User: How can a small helical binder grip a protein surface where greasy side chains lie among charged ones? The target is a bacterial OmpH family outer membrane protein, and the starting design is a 64-residue minibinder.

Target sequence: MLNRKMLYLALLTFFTLAGVASAWAEDSKPLGVLDSRRIMEEYEAAKDALTQYQKFIRELELEVRGKEEELSSLMEEYESQKLLLGGEALKAKGQALEQKKAEYLQFQETLEQRAEAEYRTRITPITDQVQTIVERLGKEKGFGLIIDIGTLNVLYLDPGQDITNDVLSALARGDD

Starting binder: MSLREEFLEMGEKSNASPLEFGMAFLKALKQEARETGMSKEEVQDELIAFRLELRRRRRRRRRR

In silico complex, binder last:
Amino acid sequence: MLNRKMLYLALLTFFTLAGVASAWAEDSKPLGVLDSRRIMEEYEAAKDALTQYQKFIRELELEVRGKEEELSSLMEEYESQKLLLGGEALKAKGQALEQKKAEYLQFQETLEQRAEAEYRTRITPITDQVQTIVERLGKEKGFGLIIDIGTLNVLYLDPGQDITNDVLSALARGDD
Amino acid sequence: MSLREEFLEMGEKSNASPLEFGMAFLKALKQEARETGMSKEEVQDELIAFRLELRRRRRRRRRR
């Protein structure tokens, strides 16, 4: 059982520690925000990069569809003809079909690498530029955290916490 | 439910690219093949079945 003096000392110690923690919290750096949607729409290099990436992905999808239609047609031909063919003719058709299936799998295995390489070529340099500028501005302006609000429905924002225009200005000057 | 049918149900109802679902399915299928010892020919057949069926299901969705 604690005596009264030990209880007072315990309470004093607790309040002192709470006071020190409060002083540190009062020095917390403010929150900054960036609207990445505006960057992609207003920075011409970013807009061009996104357009070229999306064009590549669309062209890749058309290539995939062409190969699938080709394979589907060969499969239908094989099924329609196997009741009529026999011996070496059927074996040759079956071998051609299996070769086309193997080619399709091999093609599919390259798709992720091709899409990723295009992203690294087109998009990654833009996001690296922006990240570098954001890190610099965050330090210069004393922000403790900067979040991307480009996909959020923001109801209120203090203009002093939004660095989007500063980032766009830096991108236009080529400062980083 | 099979891996193919799982991905077909997700892909049929999604607006995401058929390319994206094909790449995701192949990644999952390779993992299953390593765990279960599927032959190369079995992987080929599963991928082809997935791609053709996804295209067929999305075409039917659009005709409504």

Expert: The site is helical, with leucines, a methionine and a tyrosine interspersed with glutamates, so shape and charge both come into play. The structures and outcomes here are all computed, with no measured affinities behind them. Every mutation is in the binder, and each mutant is compared with the current lead, initially the starting design.

User: Take S17->R with L47->V. Loop residue S17 grazes target E61, while L47, in helix 3, rests on target Y104, L105 and Q108. Where is this mutant predicted to stand against the current lead?

Expert: About level, so neither mutation is kept. R17 lies against target I57 and E61, while V47 reaches only L105. A gain may offset a loss, or neither may matter much.

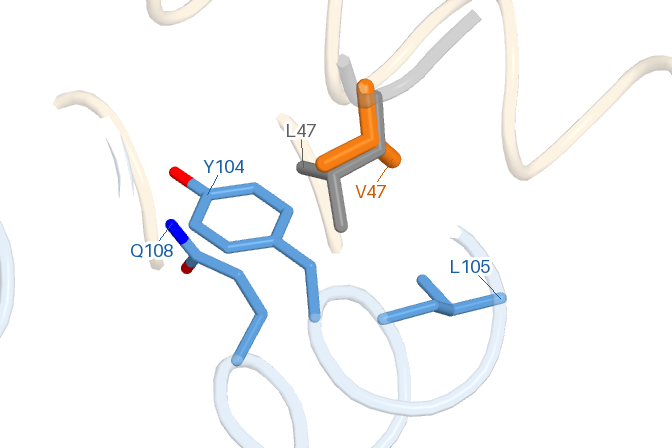
L47->V beside target Y104, L105 and Q108, with the old side chain gray, the new one orange and target residues blue. Only one of the repeated predictions is pictured each time, with dashes for its possible hydrogen bonds; a bond that most other predictions lack is treated as absent in the text.

User: Now pair L47->V with M23->R. M23, in helix 2, leans on target E112. Is the interaction likely to be reinforced?

Expert: No, likely undermined, and the mutant has no reliable pose. Since L47->V was tolerated with a different partner, suspicion falls on R23, though it is not tested alone.

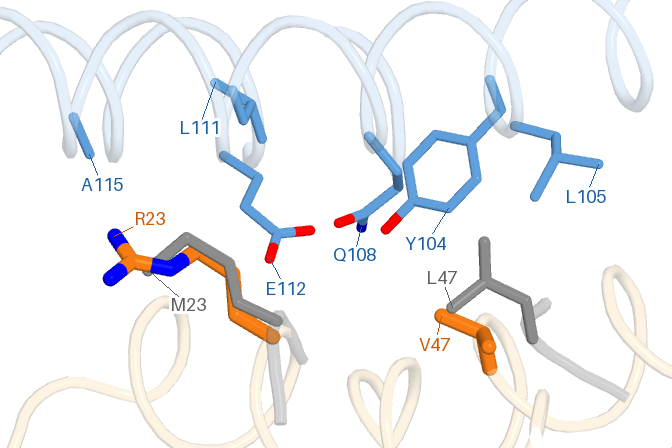
M23->R and L47->V with target Y104, L105, Q108, L111, E112 and A115.

User: L52, in helix 3, contacts target E68 and M75. Does L52->Q raise, lower or preserve predicted binding?

Expert: It preserves it, and the lead stands. Q52 trades that packing for a hydrogen bond to target S72, plausibly an even exchange on this partly polar patch.

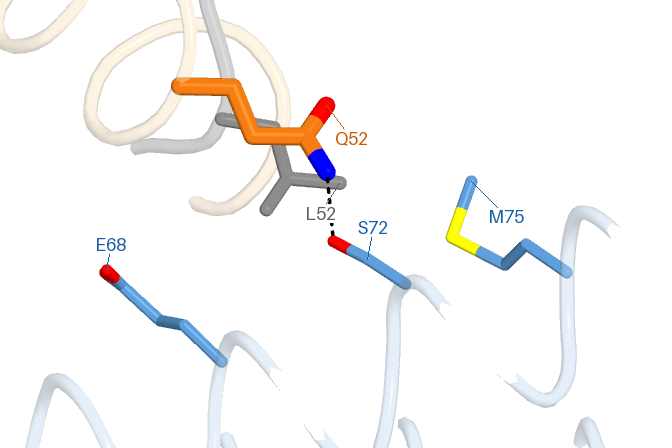
L52->Q near target E68, S72 and M75.

User: Q44, also in helix 3, sits against target A102 and L105. Does Q44->R strengthen binding?

Expert: Yes, predicted binding is much stronger, and this mutant becomes the current lead. R44 forms a salt bridge with target E98 and lies along K101 and L105. Arginine's long stem can cover greasy surface while its tip reaches an acid, which apparently outweighs the nearby positive charge of K101.

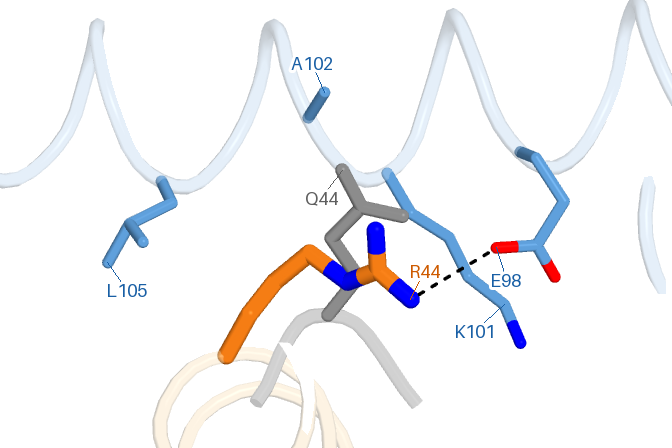
Q44->R among target E98, K101, A102 and L105.

User: Loop residue A16 just brushes target N3. Where does A16->V fall relative to the new lead?

Expert: Level with it in the predictions, so it is not adopted. V16 makes no lasting target contact, leaving its extra bulk little to work with.

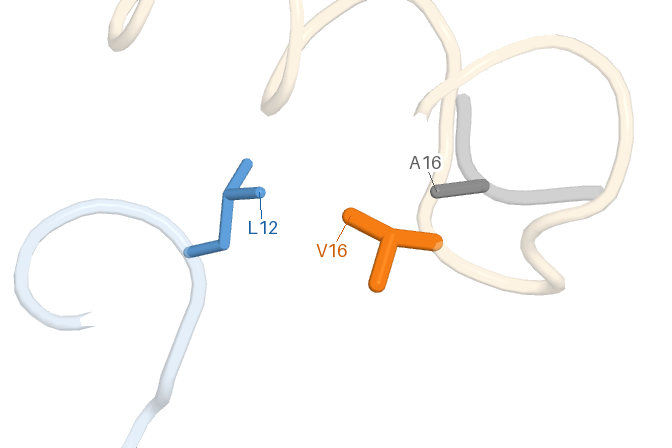
A16->V with target L12.

User: M23 still rests on target E112. Is M23->N likely to reinforce the interaction?

Expert: No, it is likely to undermine it. N23 hydrogen-bonds to target Q108 instead. Binder L19 shifts from target L60 to I57, and binder R51 loses a salt bridge to target E61. Both polar replacements at 23 appear in poorer mutants, suggesting that methionine's flexible, nonpolar chain suits this spot.

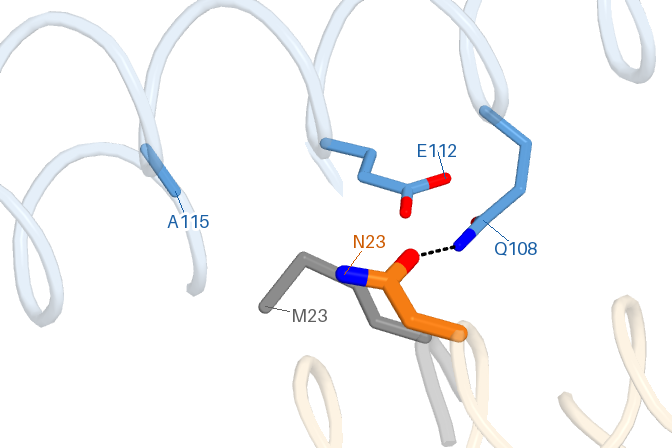
M23->N near target Q108, E112 and A115.

User: L26, in helix 2, lightly touches target L105, Q108, E109 and E112. What does L26->E do to binding?

Expert: It lowers it, as modelled. E26 sits near the like-charged target E112, and the binder shifts. Some new contacts form, but salt bridges from binder K30 to target E109 and binder R51 to target E61 disappear. Repulsion from this acidic stretch is a likely cause.

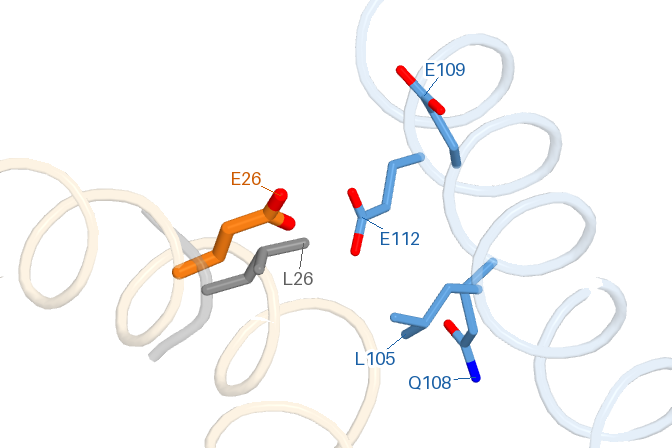
L26->E with target L105, Q108, E109 and E112.

User: R51, in helix 3, forms salt bridges with target E61 and E68 and packs against the latter. Does R51->H strengthen binding?

Expert: No, it is predicted to be much weaker, with no dependable pose. Histidine is shorter and mostly uncharged, so it probably cannot replace arginine's pairing with these acids.

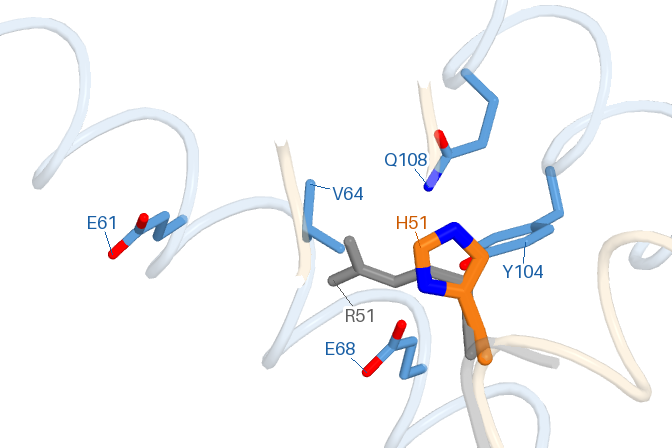
R51->H with target E61, V64, E68, Y104 and Q108.

User: Loop residue N15 has no consistent target contact. How does N15->G compare with the current lead?

Expert: It is predicted to be level, and the lead stays. G15 also stays clear of the target. Binder L19 picks up target I57, while binder P18 and R51 lose contacts with target E61. That R51 bridge may therefore be dispensable.

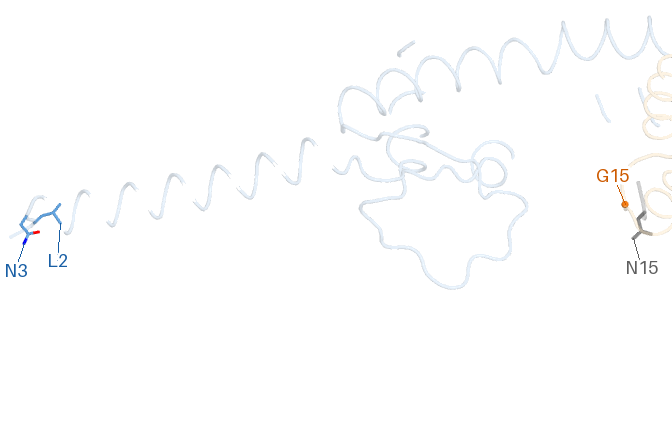
N15->G with target L2 and N3.

User: Return to A16 and its faint contact with target N3. Is A16->I likely to reinforce the interaction?

Expert: No, it is likely left as is. Like valine, isoleucine finds no steady partner on the target, so greasy bulk here seems to add nothing.

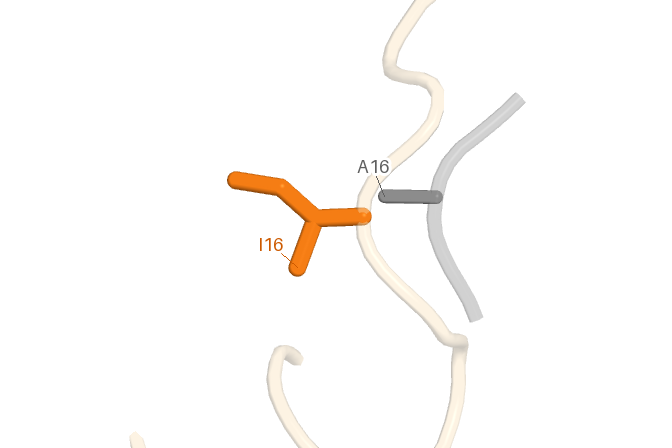
A16->I, with no target residue near enough to draw.

User: In the current lead, L47 packs against target Y104 and Q108. Does L47->F raise, lower or preserve binding?

Expert: It raises predicted binding, and F47 joins R44 in the lead. The ring touches target Y104, L105 and Q108, probably filling this patch more fully. Since the earlier valine mutant with S17->R held level, the extra coverage looks like a bonus more than a requirement.

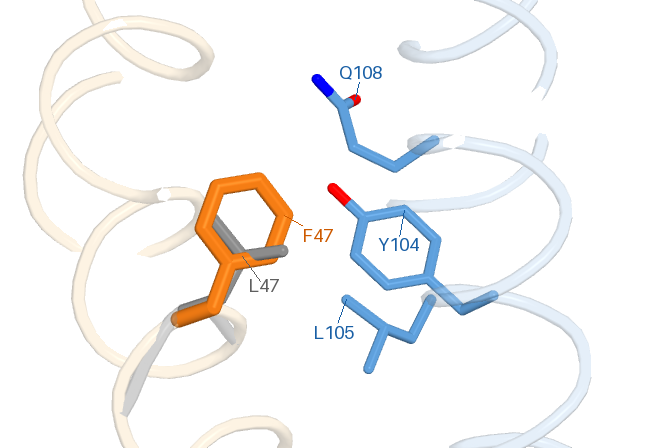
L47->F against target Y104, L105 and Q108.

User: Next door, I48 nestles against target L71, K101 and Y104. Does I48->L strengthen binding?

Expert: No, computed binding gets weaker. L48 touches the same residues, so the contacts do not explain the drop. Isoleucine's branching near the backbone may simply fit better.

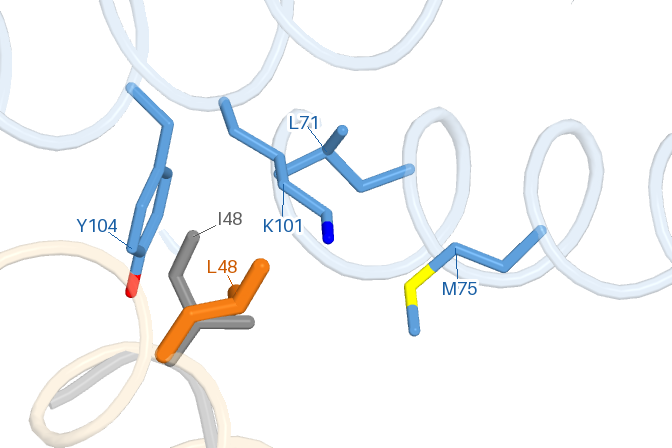
I48->L with target L71, M75, K101 and Y104.

User: Consider R44->Y with R55->H. R44 bridges to target E98 and lies on K101 and L105. R55, in helix 3, bridges to target E68 and packs on E68 and E69, near R65. Where does this mutant stand?

Expert: Far behind the current lead in the predictions. Y44 keeps only target L105, and H55 merely skims R65 and E68. Losing both salt bridges is a plausible cause, though the blame cannot be divided.

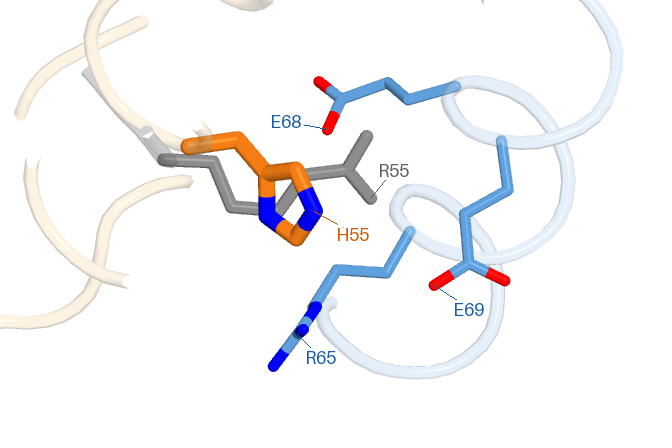
R55->H near target R65, E68 and E69.

User: What about L19->R with L52->R? L19, in helix 2, packs on target L60, and its backbone hydrogen-bonds to E61. L52 touches target E68, S72 and M75. Is the interaction likely to be reinforced?

Expert: No, likely badly undermined, and no trustworthy pose emerges. Either arginine could push charge against nonpolar surface. Position 52 accepted neutral glutamine, but that says little about a larger, charged residue.

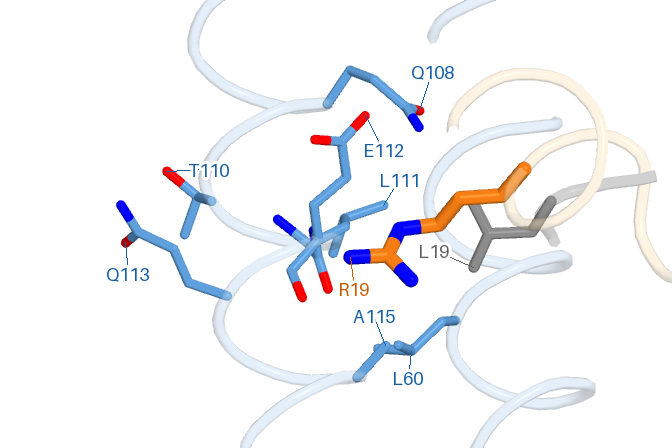
L19->R laid onto the earlier design's pose, with target L60, Q108, T110, L111, E112, Q113 and A115.

User: In helix 2, E20 lies on target I57, while F21 has no steady target contact. How do E20->L and F21->V together affect binding?

Expert: They raise it, by prediction, and both enter the lead. L20 packs on target I57, as binder L19 now does too, while V21 stays off the target. Leucine is a more natural partner for isoleucine than glutamate is, but V21 could contribute indirectly, so the credit goes to the pair.

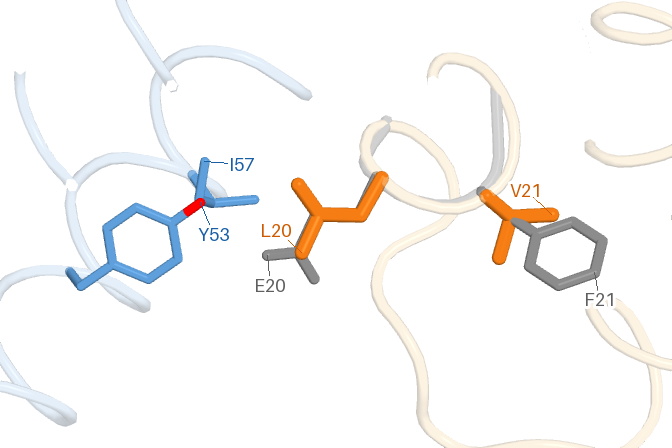
E20->L and F21->V with target Y53 and I57.

User: R51 now pairs with target E68, and L52 rests on E68, S72 and M75. Does R51->H with L52->F strengthen binding?

Expert: No, modelled binding gets weaker. This time there is a pose: H51 hydrogen-bonds to target E68 and Y104, F52 contacts L71 and S72, and binder R55 gains a bridge to target E61. Those hydrogen bonds probably fall short of the lost R51 salt bridge. The drop is smaller than with R51->H alone, but the lead has changed too, so F52 cannot be credited.

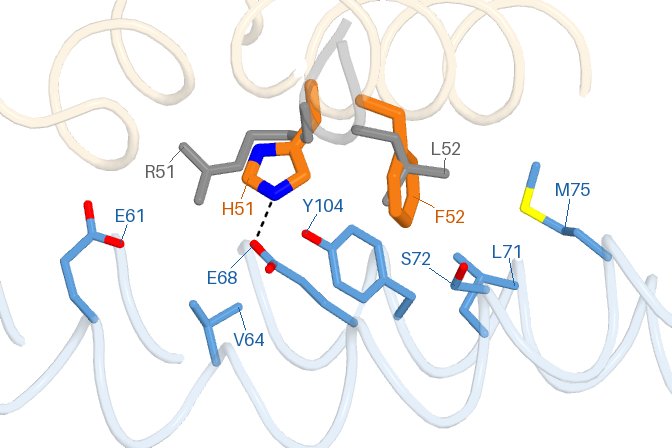
R51->H and L52->F with target E61, V64, E68, L71, S72, M75 and Y104.

User: R59, in helix 3, makes no persistent target contact. Where does R59->E stand against the current lead?

Expert: Level, as predicted binding goes, and it is not kept. E59 does not engage the target either, which probably explains why reversing the charge matters so little.

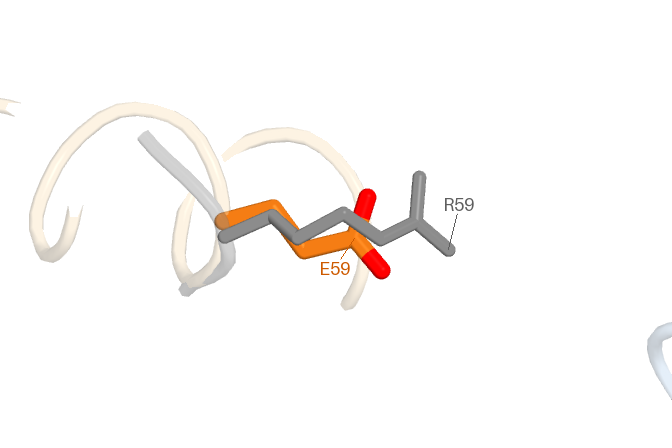
R59->E, with no target residue close enough to show.

User: Which design comes out best overall?

Expert: The one carrying E20->L, F21->V, Q44->R and L47->F. It is predicted to bind far better than the start, with a confidently modelled interface.

Final binder: MSLREEFLEMGEKSNASPLLVGMAFLKALKQEARETGMSKEEVRDEFIAFRLELRRRRRRRRRR

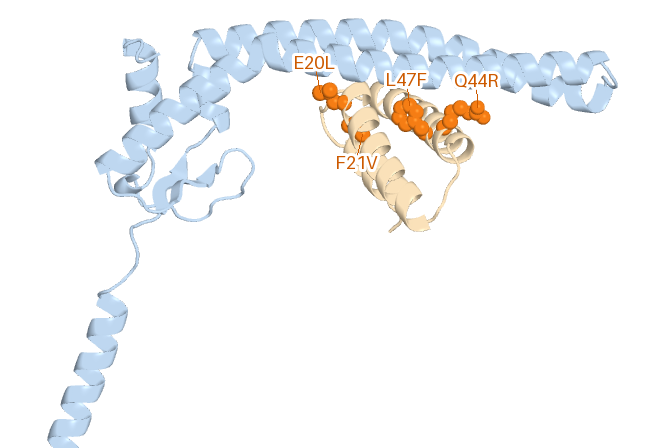
The whole final complex, with the target pale blue, the binder pale orange and side chains that differ from the start as orange spheres.

User: What does this target want from a binder?

Expert: The predictions favor nonpolar packing flanked by long, positive side chains. On binder helix 3, that means arginine at 44 for target E98, phenylalanine at 47 over target Y104 and Q108, and isoleucine at 48 against target L71, M75, K101 and Y104. Arginine at 51 pairs with target E68, and R55 pairs with target E69 in the final model, though 55 is never changed alone.

On helix 2, they favor leucines at 19 and 20 around target I57 and L60, with the caveat that both were only changed in pairs. M23 covers target L111, E112 and A115, and L26 meets target L105. Salt bridges from binder K27, K30 and D45 to target E116, E109 and K101, respectively, are modelled but not probed by mutation.

They disfavor an acid at 26, polar replacements at 23, leucine at 48 and histidine at 51, as well as arginines at 19 and 52 together or the removal of those at 44 and 55 together. Position 52 tolerates glutamine, and the changes tried at 15, 16 and 59, which have little or no target contact, leave predicted binding about the same.